Mutating a nanobody against an Ignicoccus histidine kinase

The target is a histidine kinase from Ignicoccus, possibly a single domain of it.

Target sequence: MSSVEKYFGRERLIISIDGDATLGEAAERMHENAIGALLVTAEGGKVVGLITERDIIAALALGADPSRAKVKYYMTPWSEVITITPDVTVEEALKMMLDNGVRHLVVVQGNRVLGILSMRDLCAALMSS

Starting nanobody: QVQLVESGGGLVQPRGSLRLSCAASGFTGPAKFMSWYRQAPGKEREMVSTILILVDETNYSDSVKGRFTISRDNAKNTVYLHMNSLKPEDTAVYYCNAYFGAGNPWGQGTQVTVSS

Structure prediction before any mutation:
């Protein structure tokens, strides 16, 4: 039974984007980093939400212009983001993703965001144990 | 257990008005956006109007601009479509759609018929 803390070293890079950036810029950043989700920040670097590739797809399906539509309008606001602590097991995290219909969880410790855990990360963890 | 329920459809004369409602239940958070679509017999379903819940920003198809207004109540999971100056071309089944991040459910639809 492995916890998710193994994926979050002290220097794990957290990829983020400003809420005033466009959906196109978010997609570019996700593509460049081979990830499906970004933390959304506001003035001062404050985390205000989470934007995923699924959110971008939903916006495009409704006719949003990716060169103009802003991330902050399509993100999950921080109060609604599903979070876990590092001591949660890989199996528990995967169940939370399935039960909530999400592919990403944000890992927090106290008031500190440690990073974003993807369903791909959890599948990799299960295959290596 | 996600459920969207449309109501308010019916038969109306040209240049008449109608108000549709869509109530969402079974969700553990607010929708990110809610939309109205319509489908006339033999035609593709088309977007009519969308409201972005976080900022109350609205969008309309060109065919309904100036005649239809989308709004919501403060609970965030109920939207309305106020339809004015109705035309026979507005005859369709109107569907509510909501995006919650985790899901994208559709309602069962409500029939709007504008007589000629």
């Amino acid at each position: 039974m492995s916890s998710v803390e193994k994926y979050f070293g002290r220097e794990r890079l957290i990829i983020s984007i400003d809420g005033d950036a466009t959906l196109g810029e978010a997609a570019e950043r996700m593509h460049e980093n081979a990830i499906g989700a970004l933390l959304v920040t506001a003035e001062g670097g404050k985390v205000v939400g989470l934007i995923t590739e699924r959110d971008i797809i939903a916006a495009l399906a409704l006719g949003a212009d990716p060169s103009r539509a802003k991330v902050k309008y399509y993100m999950t606001p921080w109060s609604e983001v599903i979070t876990i602590t590092p001591d949660v097991t890989v199996e528990e995290a995967l169940k939370m993703m399935l039960d909530n219909g999400v592919r990403h969880l944000v890992v927090v410790q106290g008031n500190r965001v440690l990073g974003i855990l993807s369903m791909r990360d959890l599948c990799a963890a299960l295959m290596s144990s | 257990q996600v459920q969207l329920v449309e109501s308010g459809g019916g038969l109306v004369q040209p240049r008449g008005s109608l108000r549709l409602s869509c109530a969402a239940s079974g969700f553990t958070g607010p929708a990110k956006f809610m939309s109205w679509y319509r489908q006339a017999p033999g035609k593709e379903r088309e977007m009519v109007s969308t409201i972005l819940i976080l900022v109350d920003e609205t969008n309309y198809s060109d065919s309904v601009k100036g005649r239809f207004t989308i709004s919501r109540d403060n609970a965030k999971n109920t939207v309305y479509l106020h339809m004015n100056s109705l035309k026979p071309e507005d005859t369709a089944v109107y569907y509510c759609n909501a995006y919650f991040g985790a899901g994208n459910p559709w309602g069962q639809g409500t029939q709007v018929t504008v007589s000629s």

All structures and mutational effects described here come from computation, not from experiment.

1. Tyr99Pro, in the nanobody's CDR3, gives a predicted loss against the starting design, which remains the incumbent. Tyr99 lies against target Arg54, Asp55 and Ala58 and hydrogen-bonds to the side chain and backbone of Asp55. Proline offers neither an aromatic ring nor a hydroxyl, which may be why the mutant cannot be reliably placed on the target.

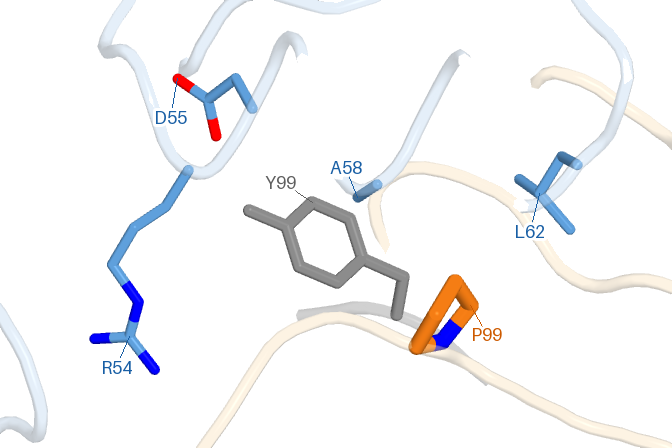
Tyr99Pro, with the old side chain in gray, the new one in orange and target Arg54, Asp55, Ala58 and Leu62 in blue. In every panel, a dashed line is a polar contact in that particular model; the text goes by what most predictions agree on, which may be fewer bonds.

2. Leu52Trp, in CDR2, also brings a predicted loss. The leucine rests against target Tyr74, whereas the mutant has no dependable binding mode. The much larger indole may not fit the space beside that ring.

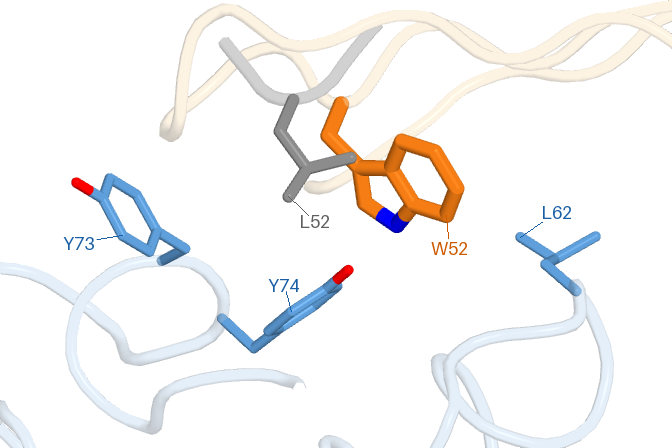
Leu52Trp beside target Leu62, Tyr73 and Tyr74.

3. Pairing Phe33Met in CDR1 with Ala102Pro in CDR3 leads to a predicted loss. Phe33 covers a hydrophobic patch of target Ala58, Ala59, Leu62 and Tyr74, while Ala102 touches target Gly101 and hydrogen-bonds through its backbone to target Arg54. The mutant's placement is uncertain, and either the missing ring or proline's constrained backbone could be responsible.

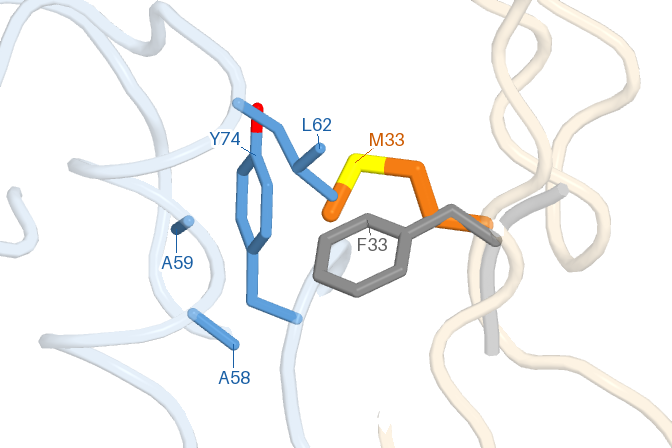
Phe33Met among target Ala58, Ala59, Leu62 and Tyr74.

4. Pro30Ser in CDR1 and Val55Arg in CDR2 yield a predicted gain, making this mutant the incumbent. Pro30 only grazes target Glu80, but Ser30 hydrogen-bonds to it through the backbone, plausibly using the amide hydrogen that proline lacks. Arg55 keeps valine's contact with target Tyr73 and adds a hydrogen bond. Elsewhere, Tyr99 gains a bond to the backbone of target Arg54, and Phe33 loses touch with target Ala58. Neither mutation can be credited alone.

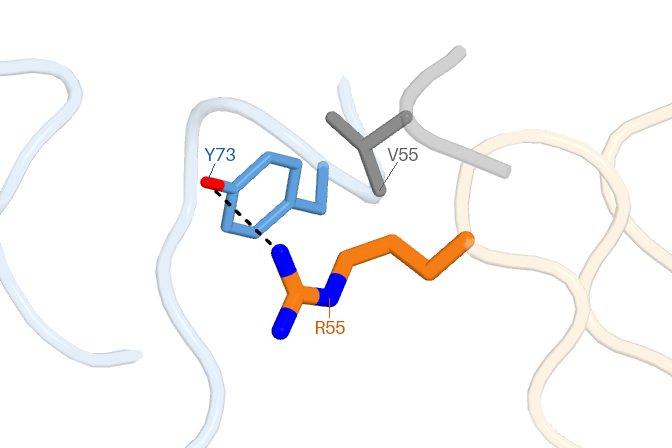
Val55Arg next to target Tyr73.

5. Phe33Tyr with Ala102Ser is a predicted loss. Tyr33 retains the contacts with target Ala59, Leu62 and Tyr74. Ser102 still meets target Gly101 but drops the backbone bond to target Arg54, and binder Arg55 loses its bond to target Tyr73. The cost may lie in those bonds or in bringing a hydroxyl onto a hydrophobic patch.

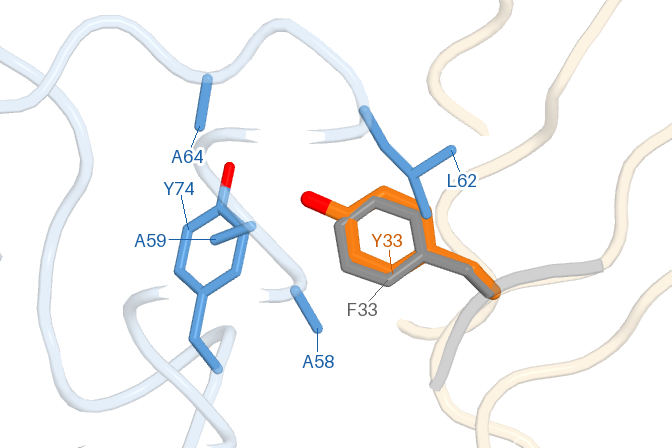
Phe33Tyr with target Ala58, Ala59, Leu62, Ala64 and Tyr74.

6. For Ser30Arg with Arg55Tyr, the predicted loss is large. The incumbent hydrogen-bonds from these positions to target Glu80 and Tyr73. The mutant has no trustworthy modelled complex, so its contacts cannot show which change does the harm.

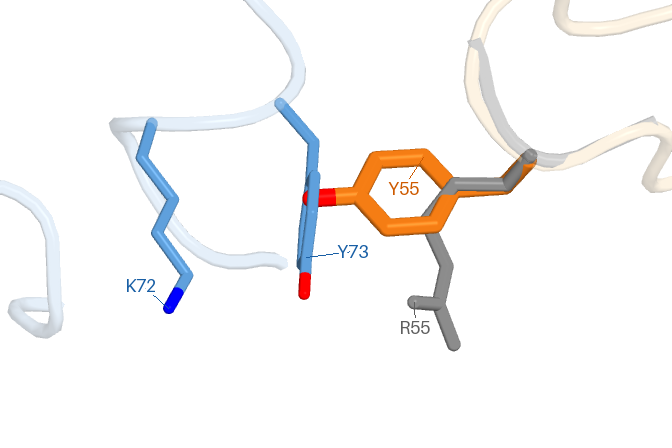
Arg55Tyr near target Lys72 and Tyr73, with the mutant overlaid on the earlier design's pose.

7. Glu57Trp in CDR2, together with Ala102Ser, produces a predicted gain, and both are carried forward. Glu57 has no lasting contact, whereas Trp57 lies against target loop residues Gly63 and Ala64, whose small size may let a flat ring come close. Ser102 again keeps target Gly101 and gives up the bond to target Arg54. The new packing makes tryptophan the likelier contributor, though it is not tested alone.

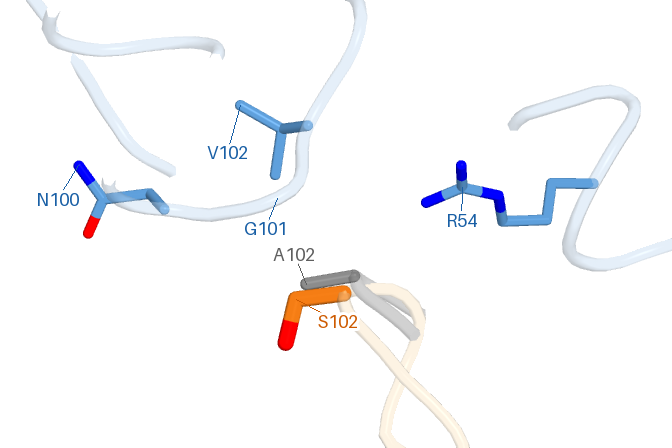
Ala102Ser beside target Arg54, Asn100, Gly101 and Val102.

8. Arg55Ser earns a predicted gain and joins the incumbent. By this stage the arginine leans on target Tyr73 without a hydrogen bond, and serine preserves that contact. The contacts do not explain the improvement, although a long, flexible side chain may be costly to hold in place when it makes no bond.

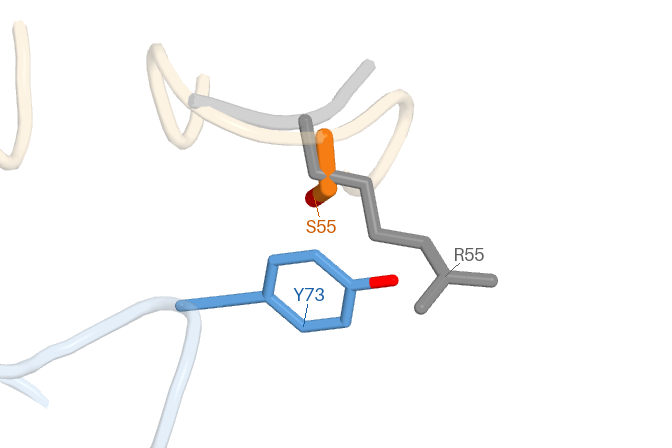
Arg55Ser alongside target Tyr73.

9. Gly29Tyr, in CDR1, leaves the prediction essentially unchanged and is not kept. Glycine only brushes target Glu80, while tyrosine sits against it and hydrogen-bonds to target Asn100. Added contacts need not improve a design, perhaps because burying polar groups or replacing a flexible glycine has its own price.

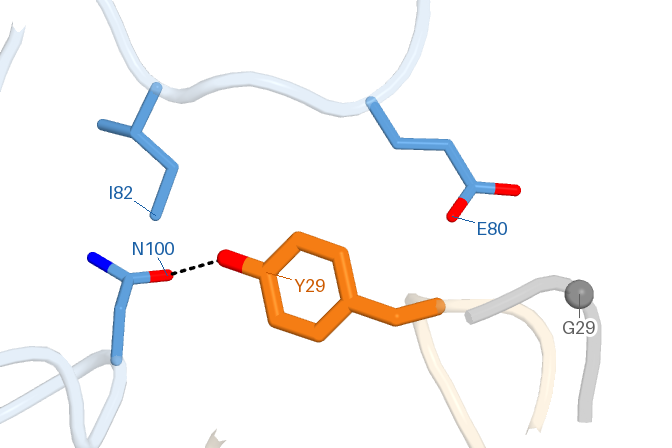
Gly29Tyr near target Glu80, Ile82 and Asn100, with the old binder overlaid on the new pose.

10. Leu52Gly causes a large predicted loss. In the incumbent, Leu52 touches target Tyr73 and Tyr74. Glycine holds neither, and binder Trp57 also parts from target Gly63. Removing the side chain probably leaves a gap and loosens CDR2.

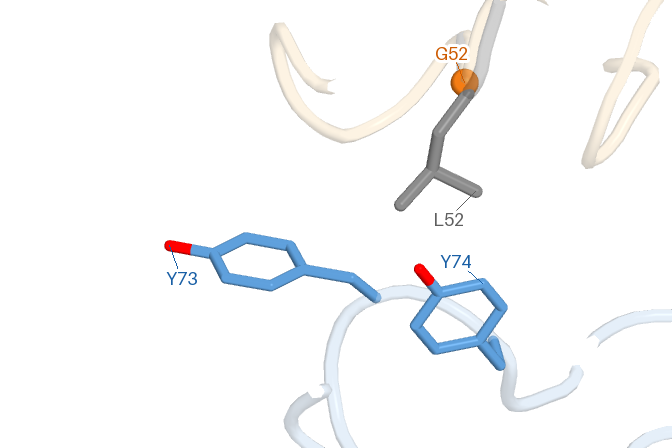
Leu52Gly facing target Tyr73 and Tyr74.

11. A large predicted loss also follows Leu52Tyr. The new ring reaches target Tyr74 but not Tyr73. Target Tyr74 loses both its backbone hydrogen bond with binder Lys32 and its contact with binder Phe33, while Trp57 leaves target Gly63. As with tryptophan here, extra bulk seems hard to accommodate.

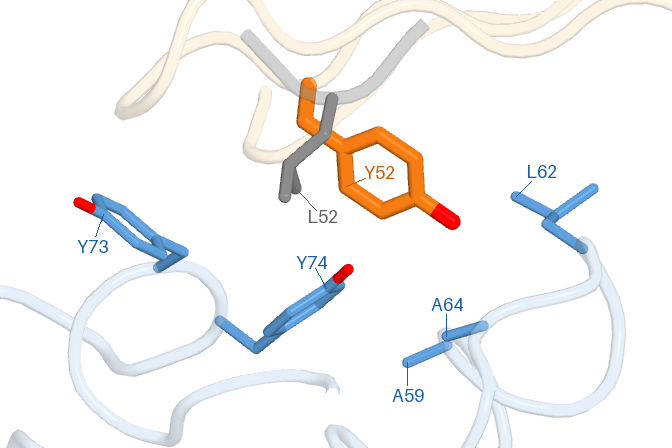
Leu52Tyr amid target Ala59, Leu62, Ala64, Tyr73 and Tyr74.

12. Combining Phe33Tyr with Asn59Lys in CDR2 results in a large predicted loss. Lys59, like asparagine, bonds to the backbone of target Leu62. Tyr33 hydrogen-bonds to the backbone of target Ala58 and Ala59 and rests on Ala58 and Leu62, but no longer on Tyr74. Binder Trp57 comes away from target Gly63 and Ala64. The new bonds apparently cannot repay the lost packing, though the mutations' effects are not separated.

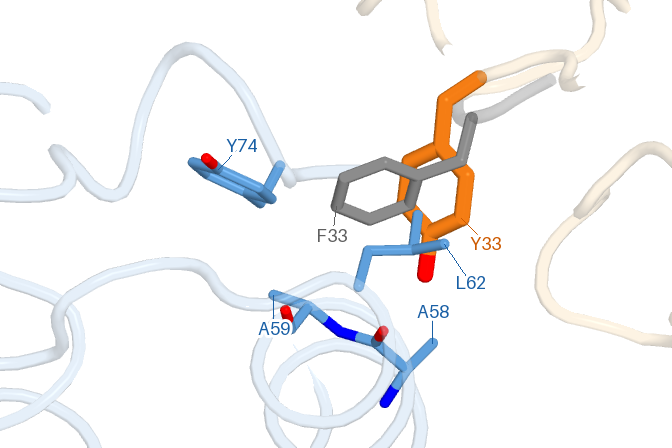
Phe33Tyr against target Ala58, Ala59, Leu62 and Tyr74.

13. Ser30Gly plus Ser55Val shows a large predicted loss. Ser30 now only skims target Glu80, and Ser55 touches target Tyr73. Such modest contacts do not explain why the mutant finds no convincing position on the target, though glycine might make CDR1 too mobile.

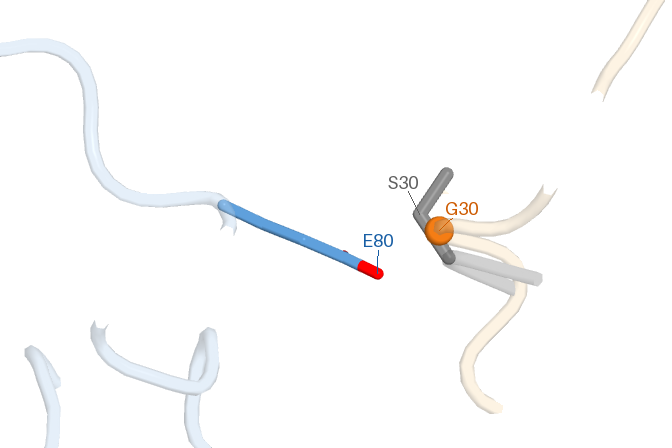
Ser30Gly near target Glu80.

14. With Leu52Thr and Ser102Thr, the prediction is a loss. Thr102 meets target Gly101 just as serine does. Thr52 keeps target Tyr74 but loses Tyr73, and the bond from binder Lys32 to the Tyr74 backbone disappears. This suggests, without isolating it, that threonine is too short or too polar to replace leucine.

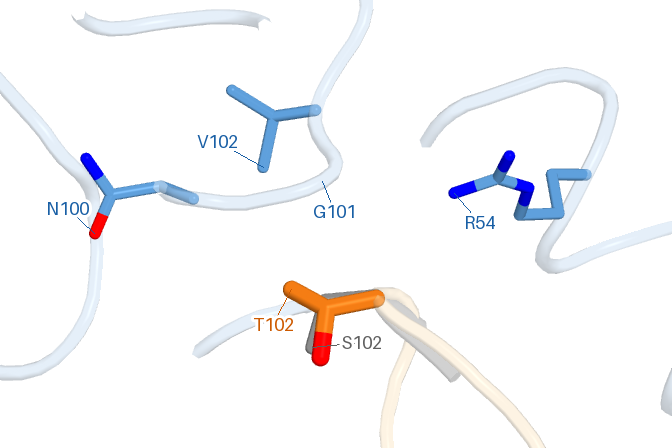
Ser102Thr with target Arg54, Asn100, Gly101 and Val102.

15. Leu54Ala, in CDR2, delivers a predicted gain and is adopted. Both side chains touch target Tyr73, so no new contact accounts for the result. Leucine's extra bulk may simply be unnecessary beside this ring.

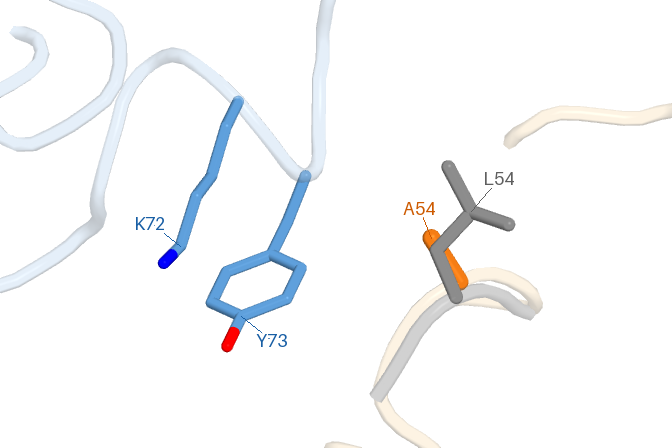
Leu54Ala next to target Lys72 and Tyr73.

16. Phe33Trp and Ser102Tyr together incur a large predicted loss. Trp33 keeps phenylalanine's partners and adds target Ala58, and Tyr102 still touches target Gly101. However, binder Ala54 separates from target Tyr73, and Trp57 from target Gly63 and Ala64. One or both larger rings may lever CDR2 away from the surface.

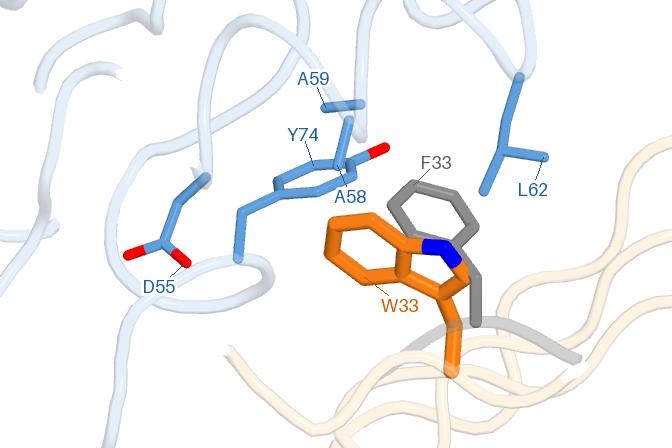
Phe33Trp among target Asp55, Ala58, Ala59, Leu62 and Tyr74.

The best design overall is mutant 15, a large predicted gain over the start. It carries Pro30Ser, Leu54Ala, Val55Ser (by way of arginine), Glu57Trp and Ala102Ser.

Final nanobody: QVQLVESGGGLVQPRGSLRLSCAASGFTGSAKFMSWYRQAPGKEREMVSTILIASDWTNYSDSVKGRFTISRDNAKNTVYLHMNSLKPEDTAVYYCNAYFGSGNPWGQGTQVTVSS

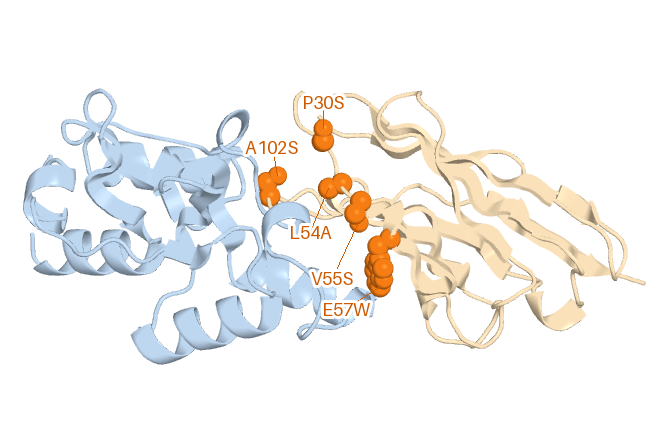
The final complex, with the target in pale blue, the binder in pale orange and side chains that differ from the start as orange spheres.

Against this target, the predictions favor a closely fitted hydrophobic core flanked by polar anchors. Binder Phe33 covers target Ala59, Leu62 and Tyr74, supported by binder Thr50 on Leu62 and Leu52 on Tyr74. Position 52 appears to need a medium-sized aliphatic side chain, since both glycine and aromatic replacements lose. Target Asp55 takes a salt bridge from binder Lys32 and hydrogen bonds from binder Tyr99, while the backbone of binder Gly101 bonds to target Arg54.

Around that core, the predictions favor small residues at binder positions 54 and 55, beside target Tyr73, and probably a broad aromatic ring at 57, over target Gly63 and Ala64. They disfavor proline at 99 and every mutant that replaces Phe33, although each of those also carries a second mutation. Above all, they argue against gaining a local contact at the expense of packing elsewhere, especially in CDR2.